Mutations in a minibinder directed at ribosomal protein bL21

The target is the bacterial large ribosomal subunit protein bL21.

Target sequence: MYAIIKTGGKQYRVEENAIIEIEQLSAGKGDEVRLDVMLLGTDEGVKIGTPLVQGAQVIGKVLDHFRGEKINGFTYKSKKNIQRHFGHRQSLSRVKIEKIEVGK

Starting binder sequence: GLSLAEAIRRAREENNPPELFREIKRRGEAILGDSPESVRAIHEVIHAMADLFVRGEPSPEAYAAVLRARGLDPDAFFADEDQ

Structure prediction before any mutation:
């Protein structure tokens, strides 16, 4: 069973017990988060949201926040080669998917 | 109705993948029917296409490749229904 969730303007395919790296959440380390489900895939079929799947949620636990790898956007001459380019790393949250709730 | 290529473009621009996948499901049922085998085949297509959408690579070409890989005819899925 998997879900497609939408958070931070992006979509992610998730399964229970997976660890995903997503756009940084406002919740802190150790916090539980509930994420909206756009599509739910099961062995019995697929549920497609209108736009969200009613009664479905993904329950995750925030493990930490971190900065992602720098995107290769420097020219080889680099504009000044300054800290501003180092600051363009994405702010991310690492989240463990604890449960995909299908609702009733 | 709306062509599948246009539905893919609109889903990307409007960030609305459920509408696209409802259209894919509808077309699959029209082409293959709604037998248990056909429904399973349609669901497998949707699983693959949803994965492509998440990776940021939804395009008519990529979706046609998904269909071919599953033994399905992309021309049937991309055909204009307005005739």
């Amino acid at each position: 069973m998997y879900a497609i969730i939408k958070t931070g303007g992006k979509q992610y395919r998730v399964e229970e017990n997976a660890i995903i790296e997503i756009e940084q959440l406002s919740a802190g380390k150790g916090d539980e988060v509930r994420l909206d489900v756009m599509l739910l895939g099961t062995d019995e079929g697929v549920k497609i949201g209108t736009p969200l799947v009613q009664g479905a949620q993904v329950i995750g636990k925030v493990l930490d926040h971190f900065r992602g790898e720098k995107i290769n956007g420097f020219t080889y001459k680099s504009k000044k080669n300054i800290q501003r380019h180092f600051g363009h790393r994405q702010s991310l949250s690492r989240v463990k998917i604890e449960k995909i709730e299908v609702g009733k | 109705g709306l062509s599948l290529a246009e539905a893919i473009r609109r889903a990307r621009e409007e960030n609305n993948p459920p509408e696209l996948f409802r259209e894919i499901k509808r077309r699959g049922e029209a082409i293959l029917g709604d037998s248990p085998e056909s429904v399973r085949a349609i669901h497998e297509v949707i699983h693959a296409m949803a994965d492509l959408f998440v990776r940021g690579e939804p395009s008519p070409e990529a979706y046609a490749a998904v269909l071919r890989a599953r033994g399905l005819d992309p021309d049937a899925f991309f055909a204009d229904e307005d005739q």

All structures and binding outcomes here are a computer model's predictions, not measurements.

1. With the starting binder as the template, the mutant carrying R22E and F53I is predicted to bind worse. The binder's Arg22, in helix 2, lies against target Ile48 and Thr50 and hydrogen-bonds to the backbone of Gly49, while its Phe53, in helix 3, only grazes target Gln11. Glutamate cannot donate such a bond, which may matter, but the mutant has no reliable modelled position and the mutations cannot be judged separately.

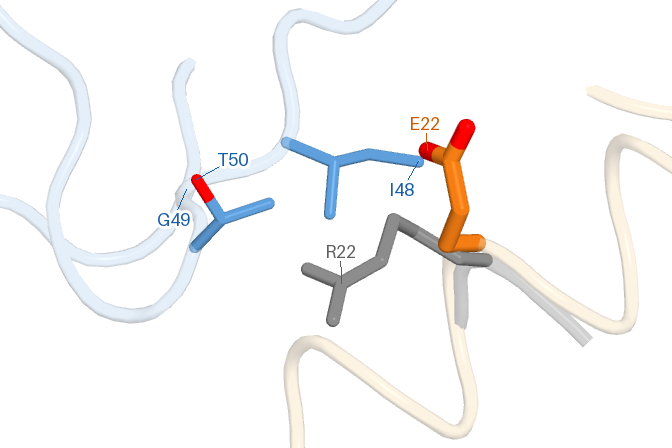
R22E beside target Ile48, Gly49 and Thr50, with the old side chain gray, the new one orange and target residues blue. These views use one predicted model apiece and draw its polar contacts as dashes; a bond that most other predictions lack is treated as absent in the text.

2. K25S with V54D brings a large predicted loss. In the template, Lys25 of helix 2 rests on target Ile48, and Val54 of helix 3 meets target Ile4, Gln11 and Tyr12. Serine lacks lysine's long carbon chain, and aspartate would put a charge beside nonpolar Ile4. Either could be costly, although the new contacts are uncertain.

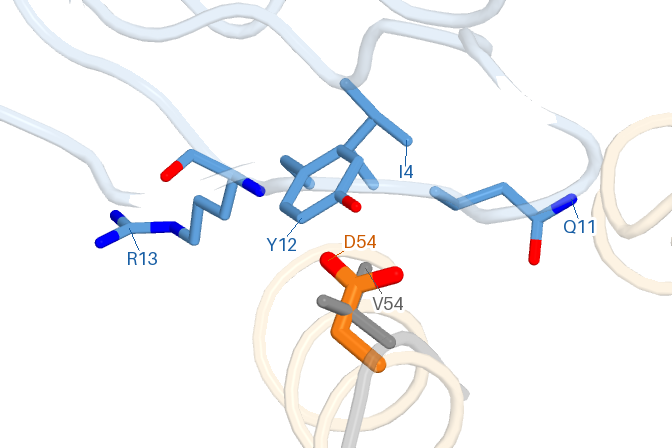
V54D, laid onto the template's pose, with target Ile4, Gln11, Tyr12 and Arg13.

3. The mutant with P18V and A76L is predicted to bind far more weakly. The binder's Pro18, early in helix 2, fits against target Met38, Gly49 and Pro51, whereas its Ala76, in helix 5, makes no lasting contact. This makes the proline the likelier cause, but the model cannot place the mutant with confidence, and an indirect effect of Leu76 remains possible.

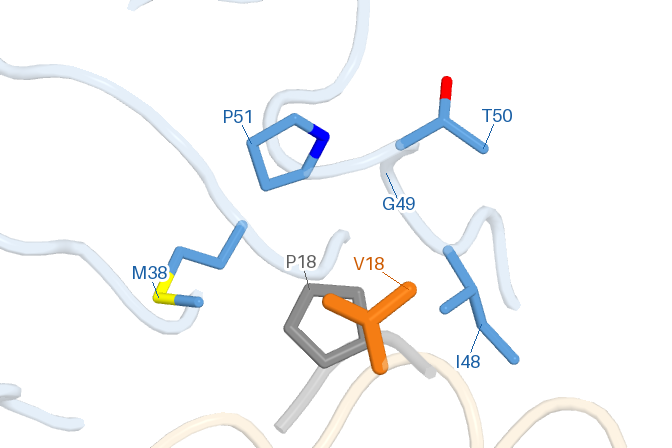
P18V with target Met38 and Ile48 to Pro51.

4. Combining P17L and F53H makes the design less likely to bind, by the model. The template's Pro17, in helix 2, touches target Met38, and its Phe53 lies at the fringe, near target Gln11. One mutation enlarges a nonpolar side chain and the other makes a ring more polar. With no dependable structure, this mutant alone cannot show which matters.

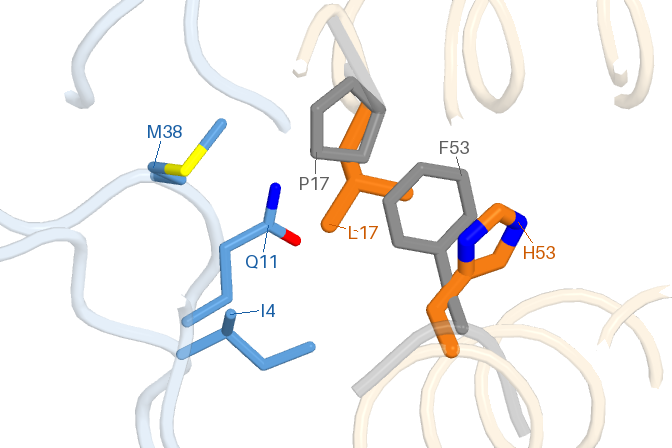
P17L and F53H with target Ile4, Gln11 and Met38.

5. P18K alone is predicted to bind far worse. The compact binder ring that sat against target Met38, Gly49 and Pro51 gives way to a long, charged chain, and no clear binding position emerges. This largely nonpolar patch probably suits proline's shape, and proline may also steady the beginning of the helix.

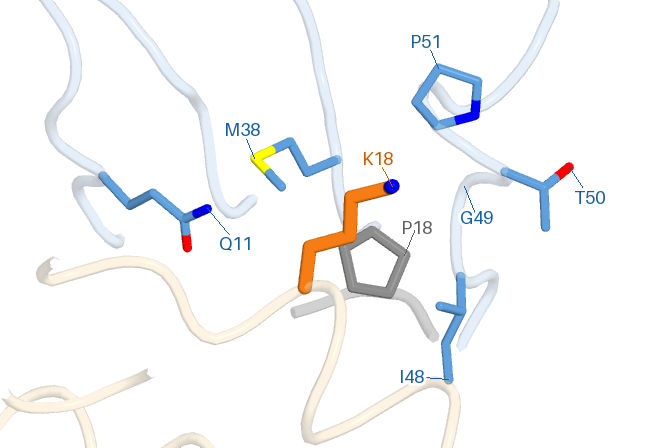
P18K with target Gln11, Met38 and Ile48 to Pro51.

6. N15W together with H43L gives a predicted loss. The binder's Asn15, in a loop, hydrogen-bonds to target Gln11, and its His43, in helix 3, lies over target Gly45 and Val46. Both polar side chains become more hydrophobic, and tryptophan is unlikely to reproduce the small amide's bond. The modelled complex is too uncertain to single out either mutation.

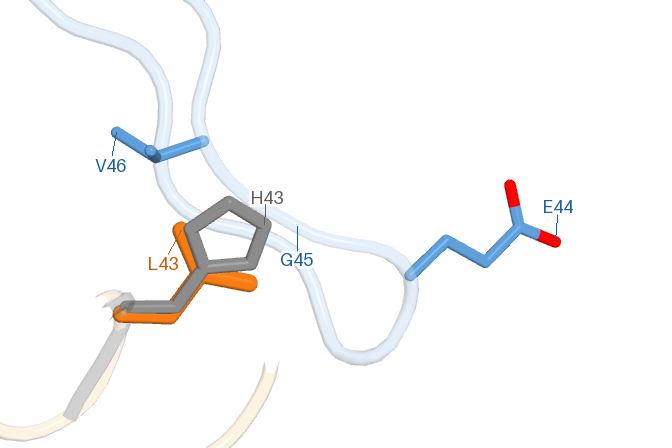
H43L, laid onto the template's pose, with target Glu44, Gly45 and Val46.

7. The single mutant R22V is predicted to bind more weakly. Valine might seem a good partner for target Ile48, but it has neither arginine's reach nor a side-chain donor for the target's Gly49 backbone, and it is less suited to a helix. These are plausible causes only, since the new contacts are unresolved.

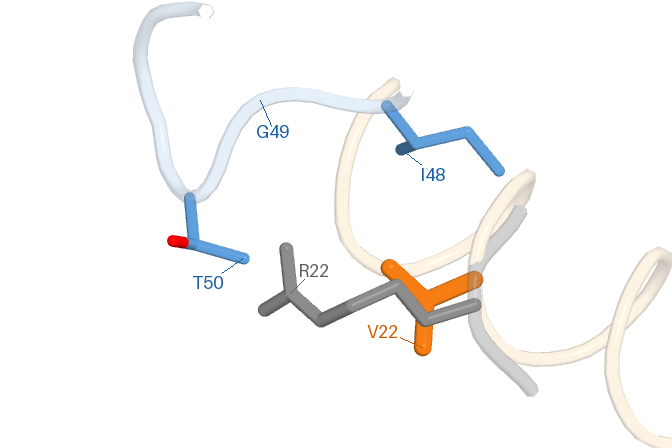
R22V with target Ile48, Gly49 and Thr50.

8. A large predicted loss follows from R22S with H43W. Serine is probably too short to keep the arginine's contacts with target Ile48, Gly49 and Thr50, while tryptophan may crowd target Gly45 and Val46, where histidine fitted. The model finds no convincing arrangement, and either mutation could contribute.

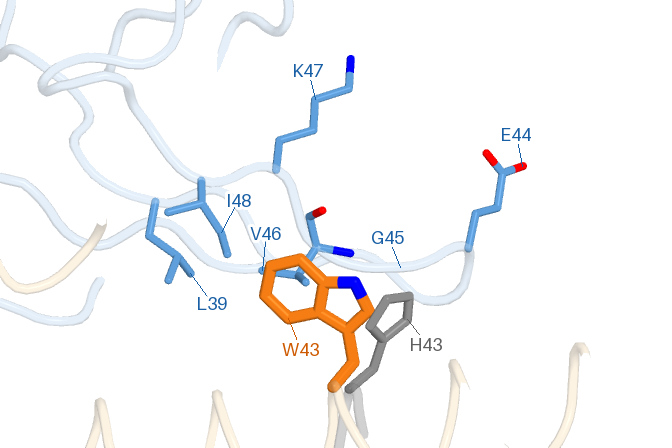
H43W, laid onto the template's pose, with target Leu39 and Glu44 to Ile48.

9. R22E, now by itself, is predicted to bind worse. It is thus enough to produce a loss without the F53I of the first mutant. The glutamate's contacts are uncertain, but like valine it cannot replace arginine's hydrogen bond to the target's Gly49 backbone, which suggests that this site prefers a long donor.

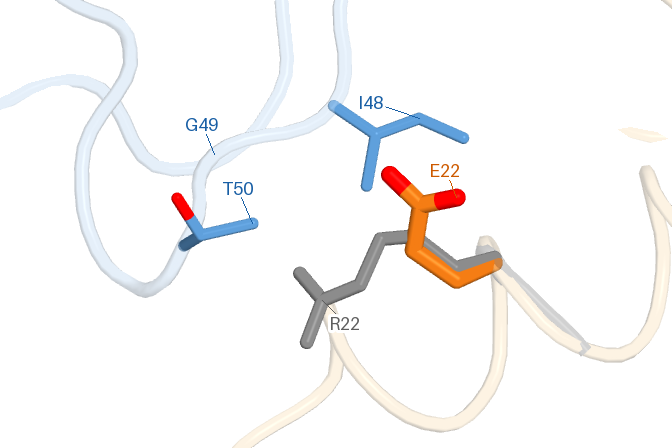
R22E with target Ile48, Gly49 and Thr50.

10. By the model, P17Y makes binding less likely. The binder's small proline ring against target Met38 becomes a broad aromatic ring with a hydroxyl tip. That may be too bulky or too polar for the site, though there is no trustworthy structure to confirm it.

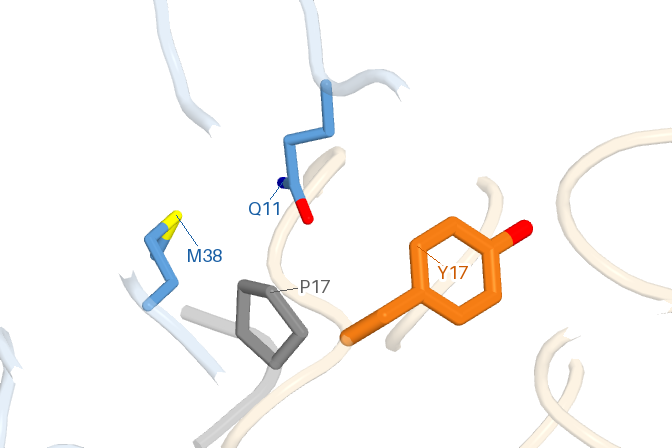
P17Y with target Gln11 and Met38.

11. P17L alone is predicted to bind more tightly, and this mutant becomes the template. Where proline touched target Met38, leucine reaches Ile4 and Leu39 on the target's strands, and the binder's Asn15 also settles against target Gln11. A flexible aliphatic chain appears well matched to this aliphatic surface. The result also points to F53H as the liability in the fourth mutant, although the faint contact of binder Phe53 does not explain why.

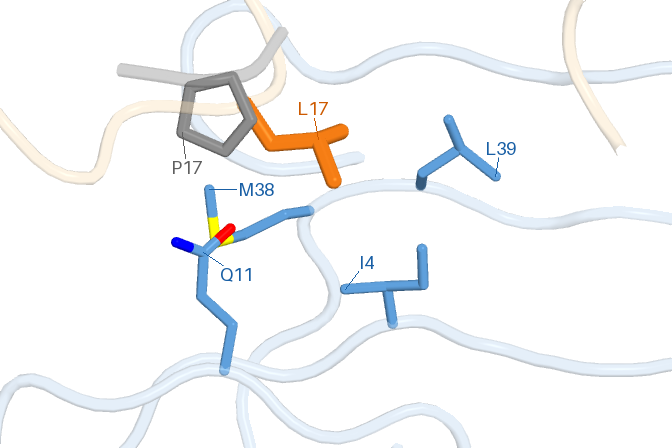
P17L with target Ile4, Gln11, Met38 and Leu39.

12. Against the template that now carries Leu17, P18I with V54I is predicted to bind far worse. Binder Pro18 had met target Met38, Gly49 and Pro51, and binder Val54 had met target Ile4; the mutant cannot be placed reliably. Both replacements are nonpolar, so hydrophobicity alone seems insufficient. The loss resembles those with other Pro18 replacements, but V54I may share in it.

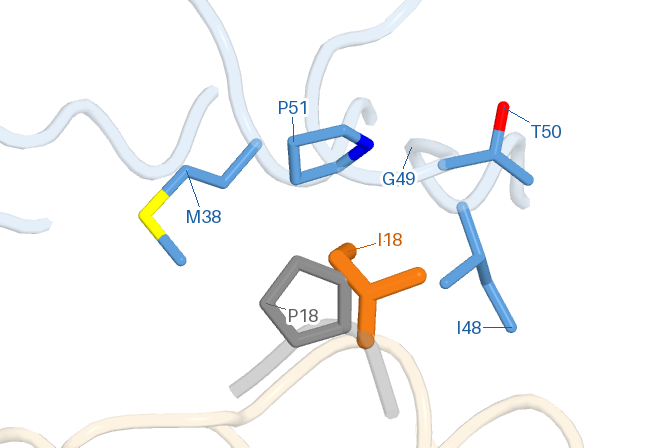
P18I, laid onto the template's pose, with target Met38 and Ile48 to Pro51.

13. The pair N15A and H47A produces a predicted loss. In the template, Asn15 hydrogen-bonds through its backbone to target Lys6 and Gln11, and through its side chain to Gln11 and the Gly9 backbone. Alanine merely brushes target Lys6, Gln11 and Met38. In binder helix 3, Ala47 still touches target Tyr2 but lacks histidine's hydrogen bond to it and its contact with target Gly41. Lost polar bonds at either site could account for the result.

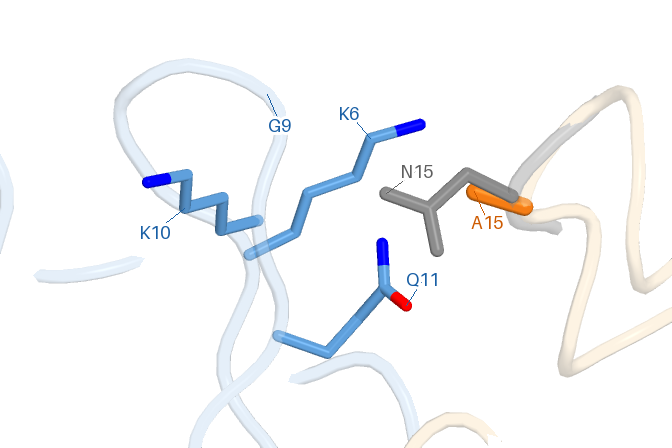
N15A with target Lys6, Gly9, Lys10 and Gln11.

14. With H47V and F53S, the design is much less likely to bind, by the model. Valine's side chain cannot keep the hydrogen bond from binder His47 to target Tyr2, and its branching may fit poorly there. Serine removes a ring that scarcely reaches target Gln11 but might support the binder's own fold. No firm complex emerges to distinguish these ideas.

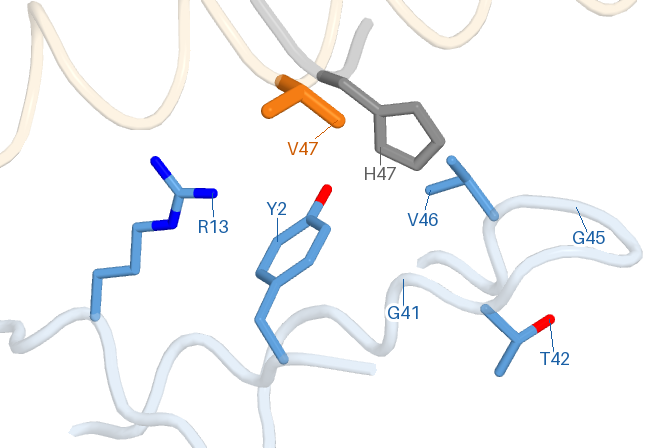
H47V with target Tyr2, Arg13, Gly41, Thr42, Gly45 and Val46.

15. The L17F mutant is predicted to bind more weakly. Phenylalanine keeps leucine's contacts with target Ile4 and Leu39 and adds Gln11 and Met38. However, the binder's Asn15, Pro18 and Lys25 lose their packing against target Gln11, Gly49 and Ile48, respectively. The larger ring seems to gain surface at its neighbours' expense, in keeping with the earlier predicted loss for tyrosine.

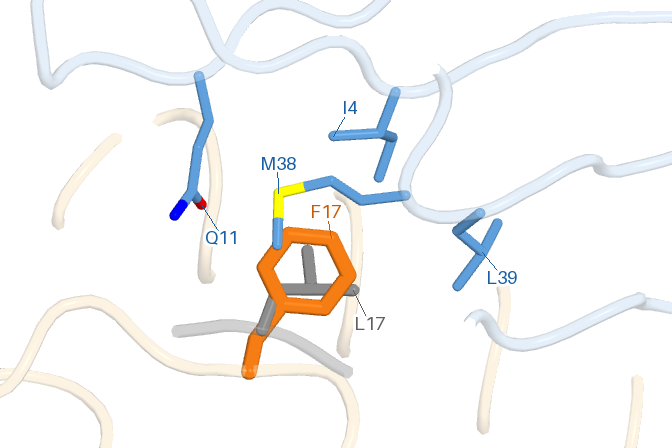
L17F with target Ile4, Gln11, Met38 and Leu39.

16. For F21D with R22G, the predicted loss is large. The binder's Phe21 covers target Leu39 and Ile48, a hydrophobic surface ill suited to aspartate. Glycine removes the side chain that reached target Ile48, Gly49 and Thr50, and may loosen helix 2. Both mutations are plausibly harmful, and the mutant's placement is uncertain.

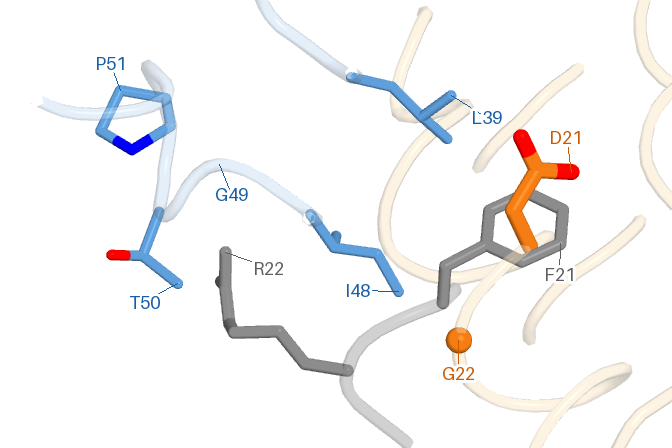
F21D and R22G with target Leu39 and Ile48 to Pro51.

17. The mutant with H43T and H47G is predicted to bind far better, and both mutations join Leu17 in the template. Binder His43 lay on target Gly45 and Val46; threonine meets target Tyr2, Gly41 and Val46. The side-chain contacts of binder His47 with target Tyr2 and Gly41 disappear, but the backbones of Thr43 and Gly47 now hydrogen-bond to that tyrosine. Elsewhere, binder Lys25 bonds to the target's Val46 backbone, and binder Ile46 and Ala50 reach target Leu39 and Ile4, respectively. Binder Asn15 gives up its bonds to target Lys6 and Gly9 and its packing against Gln11. Smaller side chains probably let helix 3 sit closer to the strands, though neither mutation can be credited alone.

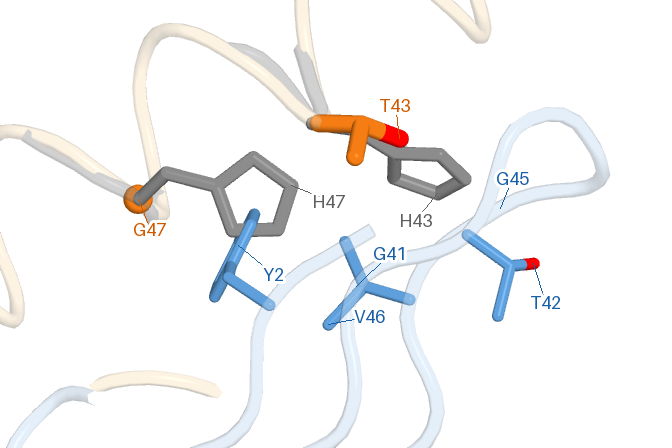
H43T and H47G, with the old binder laid onto the new pose, beside target Tyr2, Gly41, Thr42, Gly45 and Val46.

18. D51E with V54P is predicted to bind far more weakly, so neither is kept. Binder Glu51 retains aspartate's contact with target Arg13 and adds a salt bridge. Binder Pro54, however, only skims target Gln11 and Tyr12, where valine rested on Ile4 and Gln11. Despite some new contacts elsewhere, the binder loses hydrogen bonds from Asn15 to target Gln11 and from Lys25 to target Val46, and its Leu17 leaves target Leu39. Proline probably distorts helix 3, outweighing any benefit from the salt bridge.

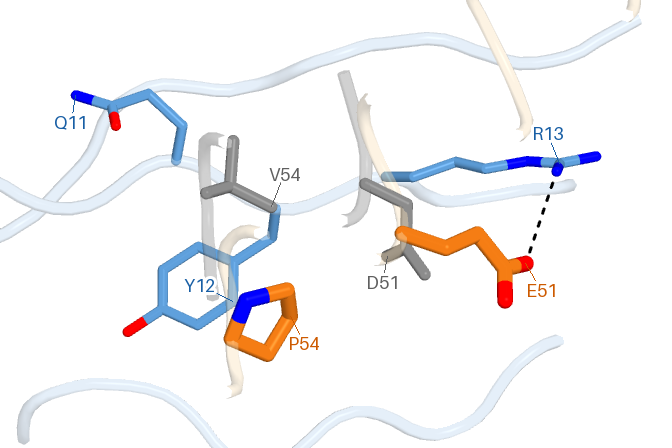
D51E and V54P, with the old binder laid onto the new pose, beside target Gln11, Tyr12 and Arg13.

The best design carries P17L, H43T and H47G. It is predicted to bind far better than the starting binder, with a confidently modelled interface.

Final binder sequence: GLSLAEAIRRAREENNLPELFREIKRRGEAILGDSPESVRAITEVIGAMADLFVRGEPSPEAYAAVLRARGLDPDAFFADEDQ

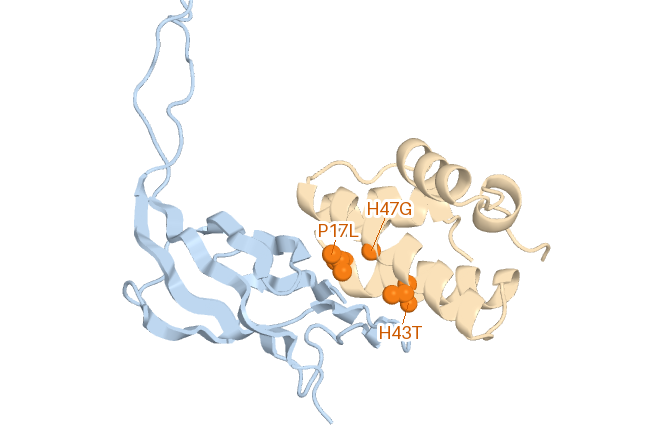
The final complex, with the target pale blue, the binder pale orange and the side chains changed from the start as orange spheres.

The predictions favor a binder that lays two helices closely against the target's nonpolar strands. On helix 2, they favor aliphatic Leu17 and aromatic Phe21 against target Leu39, and compact Pro18 against target Met38 and Pro51. Long donors suit binder positions 22 and 25, where arginine and lysine lie along target Ile48 and bond to the backbones of Gly49 and Val46, respectively. In the preceding loop, binder Asn15 supplies an amide for target Gln11.

On helix 3, the favored pairing is small Thr43 with Gly47, whose backbones bond to target Tyr2. The binder's nonpolar Ile46 covers target Leu39 and Val46, its Ala50 and Val54 cover target Ile4, and its Asp51 sits against target Arg13.

The predictions argue against replacing binder Pro18 or Arg22 and against aromatic rings at position 17. Less directly, from paired mutations, they discourage aspartate at 21 or 54, bulk at 43, proline at 54 and histidine at 53. An added contact appears to help only when the rest of the interface stays well seated.